Biochemist: Which surface of this Prevotellaceae lipoprotein does the nanobody cover?

The target, possibly a single domain, is: MKKLLMILTCCMTLALTACHQDNDDYITLATIQLDGGSDVTIERVQAMAHITNLNTKHVVSTADFTGDQVQIELLRGAYQVSIEGVLSYTDQTGNKHIRSFRAVSDYVELVGTGTSKATINIIYLD

The starting nanobody is: QVQLQESGGGLVQPGGSLRLSCAASGRTFNRFTMGWFRQAPGKGREFVASINRLGDNTDYTDSVKGRFTISRDNAKNTMYLQMNNLKPEDTATYYCARPRLGSTTRKADNYEHWGQGTQVTVSS

Folding the sequences together gives this model.
Amino acid sequence: MKKLLMILTCCMTLALTACHQDNDDYITLATIQLDGGSDVTIERVQAMAHITNLNTKHVVSTADFTGDQVQIELLRGAYQVSIEGVLSYTDQTGNKHIRSFRAVSDYVELVGTGTSKATINIIYLD
Amino acid sequence: QVQLQESGGGLVQPGGSLRLSCAASGRTFNRFTMGWFRQAPGKGREFVASINRLGDNTDYTDSVKGRFTISRDNAKNTMYLQMNNLKPEDTATYYCARPRLGSTTRKADNYEHWGQGTQVTVSS
């Protein structure tokens, strides 16, 4: 009983730690970019991004946008991305706008060996 | 354990050049993005540059674009920062570091395994 339970516990523990070793070989620098459409220059984003690994279910969250994008160190894999907040842009006539938005993709592949990129379309909420 | 050690700082006149090195211990250097940060007295650590694990994607803060070049040699476990056309506002302690997995690359709070820093002073 005790030996069998220790063997089962050890196997479960080893399986969890073995997954960690495979992860070290599969890191990508991911760029997640917002797309506001033609002739829109997104200048500032104040938003929270939630990035869910579809395999591990681990969620990372960040508000660290630089312009219209965030660059983040991730495991290579498939992700769900959900972004919501406020952005500013300049239109073709030079007028500035501040708008609430969402950008969601249920499936993006971030599988590049060095760098990966996903572009997520904006939906304005106002 | 990963340890990082910067070198190559010094005193230089405006317009001059320096090349910083960041030597890494351990076998996982070539798996991670690496970054350079700098800290002037009385200020927080400012992002300078980052480079992905293969060296084919680089990022720079606006004030150093065109003057600084980040590179890496994975066979030597070393990252470099070539600094040209140095200005007095580049005076700072320069640090190298590695971002945590699941972290963005421009915030110092997202980095770990910091080196001790190397001083760069640009003065007449």
């Amino acid at each position: 009983m005790k030996k069998l339970l220790m063997i089962l516990t050890c196997c479960m523990t080893l399986a969890l730690t073995a997954c960690h070793q495979d992860n070290d070989d599969y890191i990508t620098l991911a760029t997640i970019q917002l797309d506001g459409g033609s002739d829109v220059t997104i200048e500032r984003v104040q938003a929270m991004a939630h990035i869910t690994n579809l395999n591990t279910k681990h969620v990372v969250s960040t508000a660290d946008f630089t312009g219209d994008q965030v660059q983040i160190e991730l495991l290579r894999g498939a992700y769900q991305v959900s972004i919501e907040g406020v952005l500013s842009y300049t239109d073709q006539t030079g007028n500035k706008h501040i708008r609430s938005f969402r950008a969601v993709s249920d499936y993006v592949e971030l599988v590049g060996t060095g760098t990966s990129k996903a572009t997520i379309n904006i939906i304005y909420l106002d | 354990q990963v340890q990082l050690q910067e070198s190559g700082g010094g005193l230089v006149q405006p317009g001059g050049s320096l090349r910083l090195s960041c030597a890494a211990s351990g076998r996982t250097f070539n798996r991670f993005t690496m970054g350079w940060f700098r800290q002037a007295p009385g200020k927080g650590r400012e992002f300078v540059a980052s480079i992905n694990r293969l060296g084919d994607n680089t990022d720079y803060t606006d004030s150093v674009k065109g003057r600084f070049t980040i590179s890496r040699d994975n066979a030597k476990n070393t990252m470099y920062l070539q600094m040209n056309n140095l200005k007095p506002e580049d005076t700072a302690t320069y640090y190298c570091a590695r971002p945590r997995l699941g972290s963005t690359t421009r915030k110092a709070d997202n980095y770990e395994h910091w080196g001790q820093g190397t001083q760069v002073t640009v003065s007449s």

Structural biologist: It covers strands bearing the target's Ile27, Leu29 and Gln71 through Leu75, plus nearby loops and the helical Asp24. The binder's CDR3 pairs with the backbone of target Glu73. Numbering is sequential along each chain. Both the structures and the binding changes are computed predictions, not measurements.

Biochemist: What does P99L do in CDR3?

Structural biologist: Binder Pro99 has no consistent target contact. Leucine is predicted to improve binding and joins the baseline, the best design so far. It rests against target Glu73, probably filling unused space, although binder Asn52 loses its hydrogen bond to target Thr115.

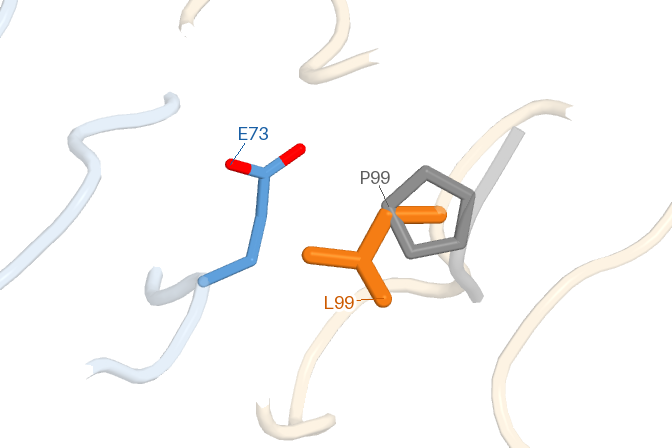
P99L beside target Glu73, with the old side chain gray, the new one orange and the target blue. Here and below, any dashes link polar atoms that lie close in one sampled model; the text goes by what most predictions agree on, which may be fewer bonds.

Biochemist: And D56T with T104F?

Structural biologist: In CDR2, Asp56 grazes target Gly114 and Thr115. In CDR3, Thr104 nestles against target Thr62, Asp64, Val70 and Ile72, hydrogen bonding to Asp64. The modelled interaction gets far weaker, so neither mutation stays. No reliable pose emerges. Phenylalanine cannot make that bond and may be too bulky, but D56T could also contribute.

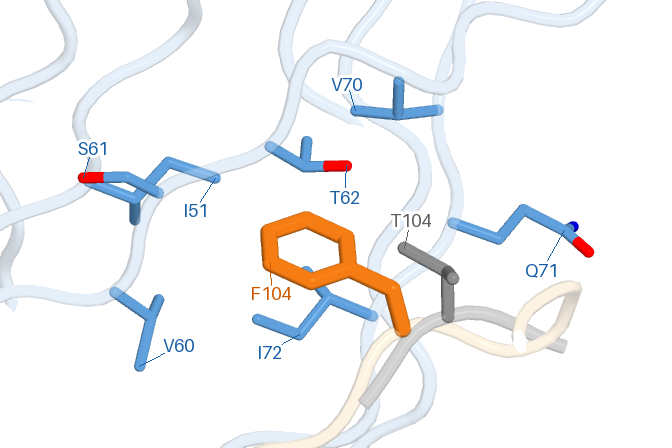
T104F among target residues including Thr62, Val70 and Ile72.

Biochemist: What about T105I?

Structural biologist: Binder Thr105 lies against target Leu29. This mutation is predicted to strengthen binding and is carried forward. Isoleucine keeps that contact and adds both packing and a backbone hydrogen bond with target Gln71. A hydrophobic, strand-favoring residue plausibly suits Leu29 and extends the backbone pairing.

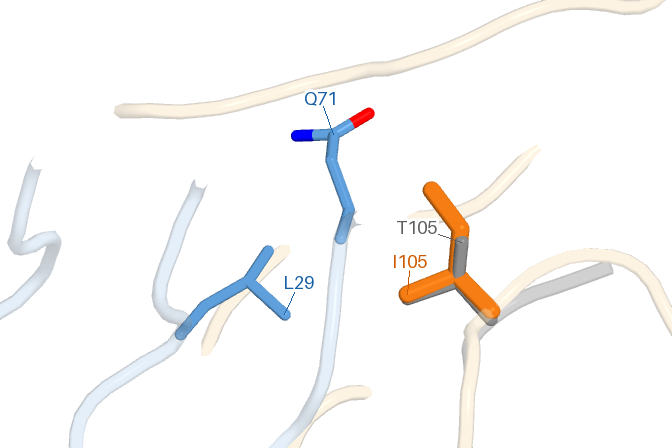
T105I with target Leu29 and Gln71.

Biochemist: How does R100M fare?

Structural biologist: Binder Arg100 only brushes target Glu73. Predicted binding is about the same, and the baseline stands. Methionine makes equally little contact, suggesting that the charge here contributes little.

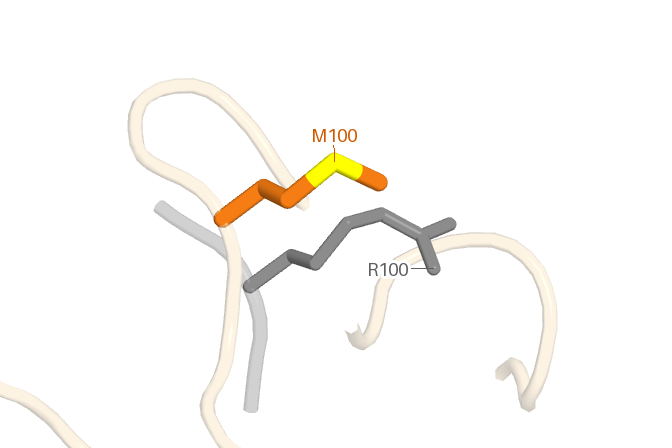
R100M, with no target residue near enough to draw.

Biochemist: And S103H?

Structural biologist: Binder Ser103 pairs backbone to backbone with target Glu73. The modelled interaction hardly changes, so serine stays. The bond persists, presumably because it needs no particular side chain, and binder Thr104 gains contact with target Gln71.

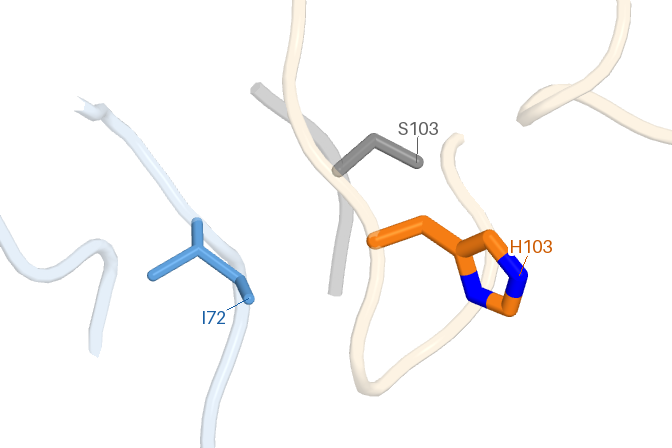
S103H near target Ile72.

Biochemist: What happens with L101A?

Structural biologist: Binder Leu101 lies across target Glu73, Leu74 and Leu75. Alanine is predicted to impair binding severely and is dropped. The nanobody adopts a different pose, with Ala101 just reaching target Ser38 and Asp39. Leucine's larger hydrophobic surface probably anchors CDR3.

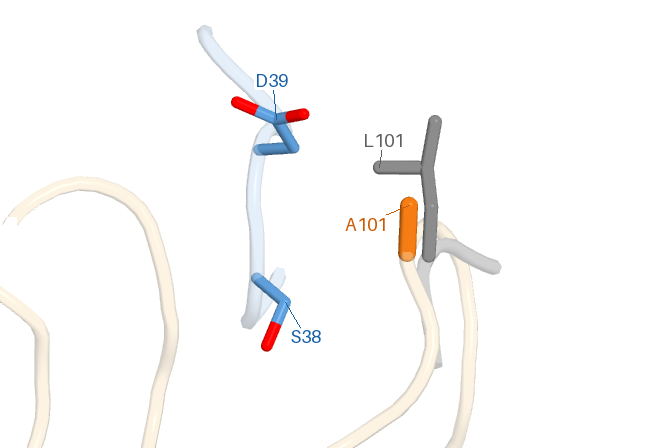
L101A with target Ser38 and Asp39.

Biochemist: What does T33H do in CDR1?

Structural biologist: Binder Thr33 hydrogen bonds to target Glu73 through both backbone and side chain. The modelled interaction gets weaker, so threonine remains. Histidine loses those bonds and leans on target Leu29. Binder Phe32, Asn57 and Leu99 also lose their respective interactions with target Ile27, Gln71 and Glu73, suggesting that the ring displaces its neighbors.

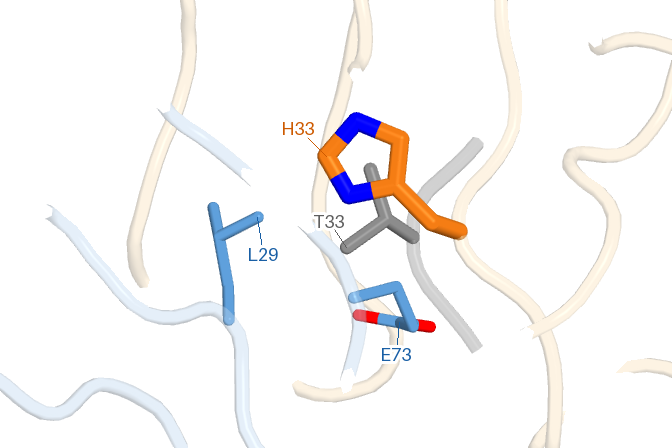
T33H with target Leu29 and Glu73.

Biochemist: And D56G together with L99F?

Structural biologist: Binder Asp56 skims target Gly114 and Thr115, while binder Leu99 meets target Glu73. Predicted binding falls sharply, and the mutant is set aside. It has no dependable pose to interpret. The aromatic ring might crowd the interface, or glycine might loosen CDR2.

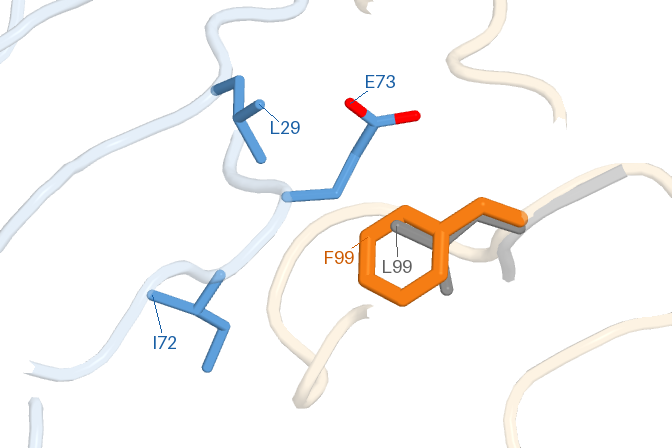
L99F with target Leu29, Ile72 and Glu73.

Biochemist: How about F32R with S103K?

Structural biologist: Binder Phe32 contacts target Ile27, and binder Ser103 has its backbone bond to target Glu73. The pair is predicted to improve binding, and both enter the baseline. Arg32 forms salt bridges with target Asp24 and Glu73, while Lys103 keeps the backbone bond. Binder Arg53 trades a hydrogen bond to target Ile27's backbone for packing against that residue, and binder Thr104 picks up target Gln71. Charge complementarity is a likely reason, though neither mutation is tested alone.

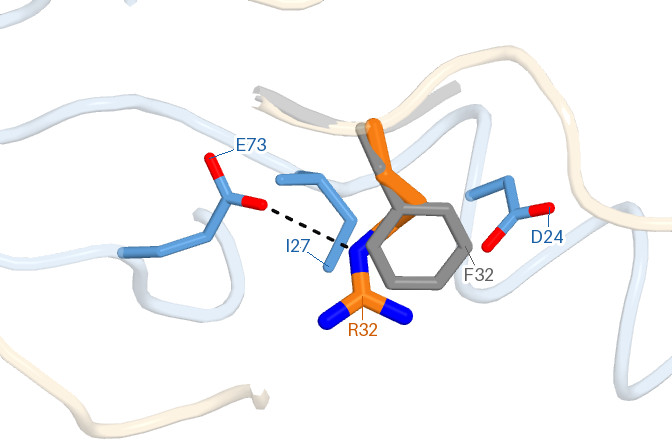
F32R with target Asp24, Ile27 and Glu73.

Biochemist: What comes of K103S with I105V?

Structural biologist: Binder Lys103 and Ile105 pair with the target backbone at Glu73 and Gln71, and Ile105 also presses against target Leu29 and Gln71. Together the mutations are predicted to weaken binding, so neither is kept. All those contacts survive, leaving the result unexplained. Lost positive charge or valine's smaller surface could matter.

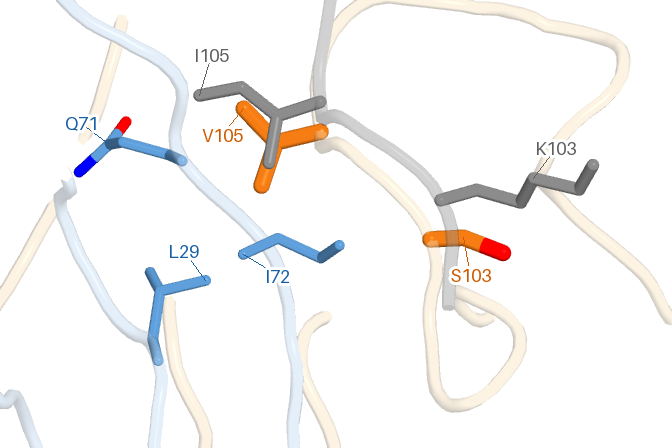
I105V and K103S with target Leu29, Gln71 and Ile72.

Biochemist: And R31L?

Structural biologist: In this baseline, binder Arg31 scarcely reaches target Asp24. Modelled binding holds roughly level, and arginine stays. Leucine does settle against Asp24, but a nonpolar group probably gains little beside a carboxylate.

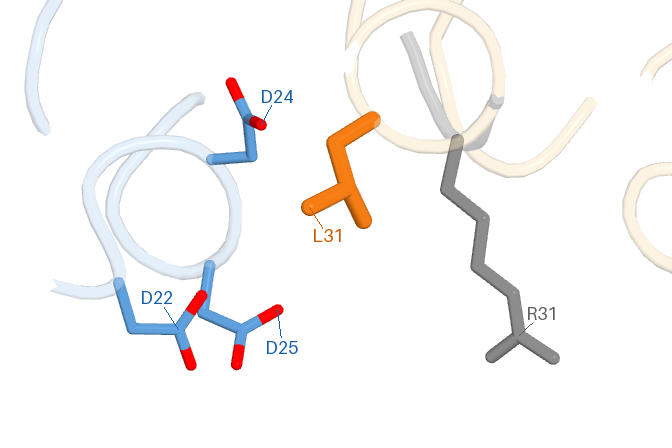
R31L near target Asp22, Asp24 and Asp25.

Biochemist: What does R53K do in CDR2?

Structural biologist: Binder Arg53 hydrogen bonds to the target backbone at Asp24 and Thr113, forms a salt bridge with Asp25 and touches Ile27. Little changes in predicted binding, so the baseline is retained. Lysine bonds to the target backbone at Ile27 and Thr113, and binder Thr104 gains target Val70. These contacts may offset the lost salt bridge.

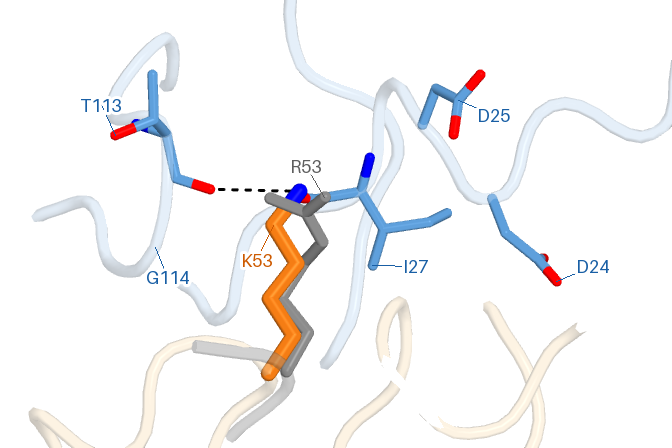
R53K with target Asp24, Asp25, Ile27 and Thr113.

Biochemist: What about F29D plus L99H?

Structural biologist: Binder Phe29 lightly touches target Asp24, and binder Leu99 sits against target Glu73. The modelled interaction becomes much weaker, and both mutations are discarded. His99 hydrogen bonds to Glu73, but binder Asp29 lands near the similarly charged target Asp22. Binder Thr33 loses its backbone bond to Glu73, and binder Arg53 and Leu54 lose packing against target Ile27 and Thr113. Repulsion, a poorly fitting histidine or both could be responsible.

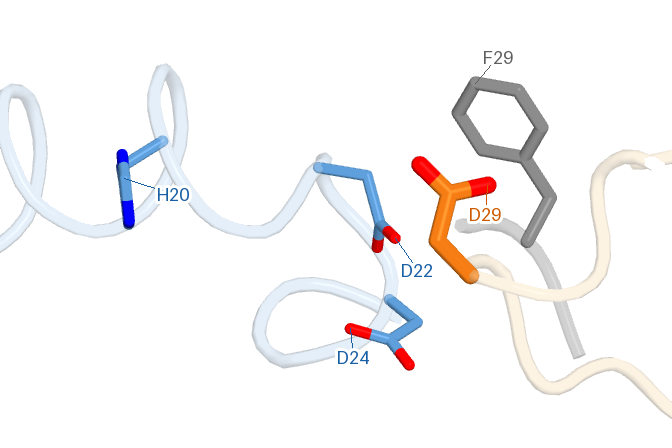
F29D near target His20, Asp22 and Asp24.

Biochemist: And T33N with L99F?

Structural biologist: Binder Thr33 and Leu99 both engage target Glu73, by hydrogen bonding and packing respectively. This mutant is predicted to weaken binding greatly and goes no further. Its pose is uncertain. Both mutants containing Phe99 fare badly, which hints at crowding, but each carries another mutation.

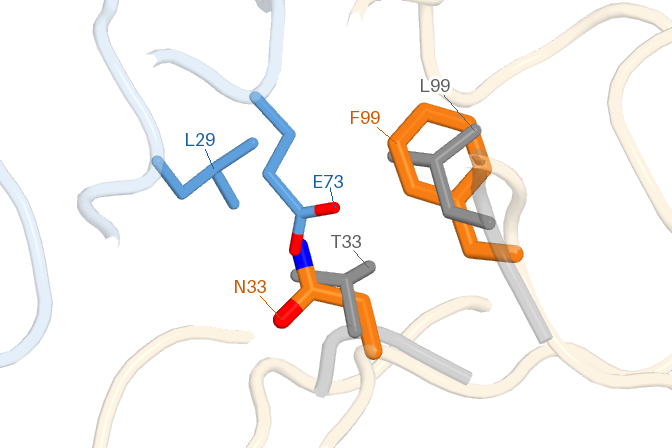
T33N and L99F with target Leu29 and Glu73.

Biochemist: How does R32N with T33Y turn out?

Structural biologist: Binder Arg32 bridges target Asp24 and Glu73, and binder Thr33 hydrogen bonds to Glu73. A large loss of binding is predicted, leaving the baseline unchanged. Asn32 only grazes the two acids. Tyr33 keeps the backbone bond but loses the side-chain one, and it meets target Leu29 as binder Ile105 loses that contact. Missing salt bridges and tyrosine's bulk may both contribute.

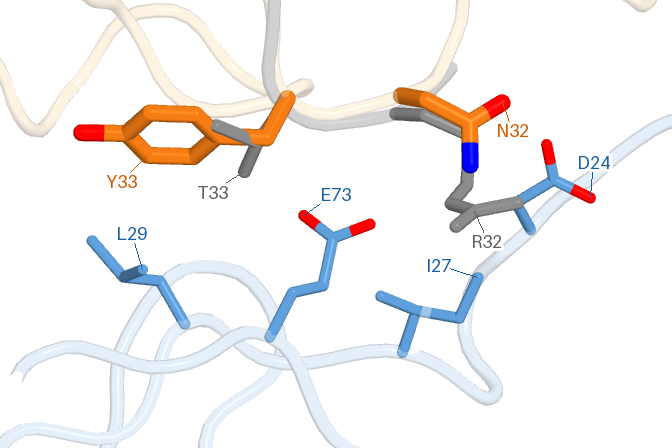
T33Y and R32N with target Asp24, Ile27, Leu29 and Glu73.

Biochemist: And D59E in CDR2?

Structural biologist: Binder Asp59 makes marginal contact with target Gln71. The modelled interaction is essentially unchanged, so aspartate stays. The longer glutamate packs against and hydrogen bonds to Gln71, and binder Arg106 reaches target Thr66. However, binder Ile105 loses target Leu29, perhaps cancelling the gains.

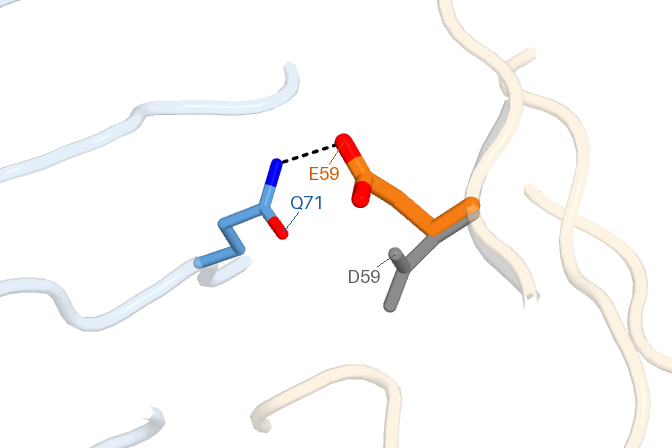
D59E beside target Gln71.

Biochemist: Which design comes out best overall?

Structural biologist: The one carrying F32R, P99L, S103K and T105I. It is predicted to bind far better than the starting nanobody, with a confidently modelled interface.

Its sequence is: QVQLQESGGGLVQPGGSLRLSCAASGRTFNRRTMGWFRQAPGKGREFVASINRLGDNTDYTDSVKGRFTISRDNAKNTMYLQMNNLKPEDTATYYCARLRLGKTIRKADNYEHWGQGTQVTVSS

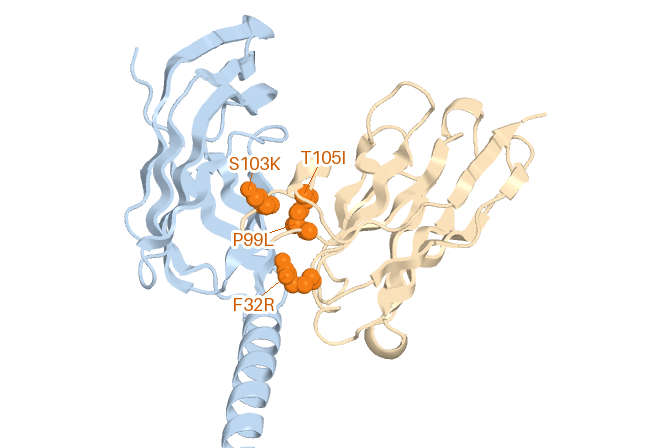
The final complex, with the target pale blue, the binder pale orange and the mutated side chains as orange spheres.

Biochemist: So what does this target want from a binder?

Structural biologist: The predictions favor a CDR3 that pairs with the target backbone at Gln71 and Glu73, supported by aliphatic side chains: binder Leu99, Leu101 and Ile105. They also favor small hydrogen-bonding residues, with binder Thr33 facing target Glu73 and binder Thr104 facing target Asp64. Positive charge appears to suit the target's acids, through binder Arg32, Lys107 and either arginine or lysine at 53. Binder position 103 keeps its backbone bond with each side chain tried, and 31, 59 and 100 tolerate their substitutions.

The predictions argue against trimming binder Leu101 or placing a ring at 33. More tentatively, since the evidence comes from paired mutations, they disfavor rings at 99 or 104 and an acid at binder position 29, near target Asp22.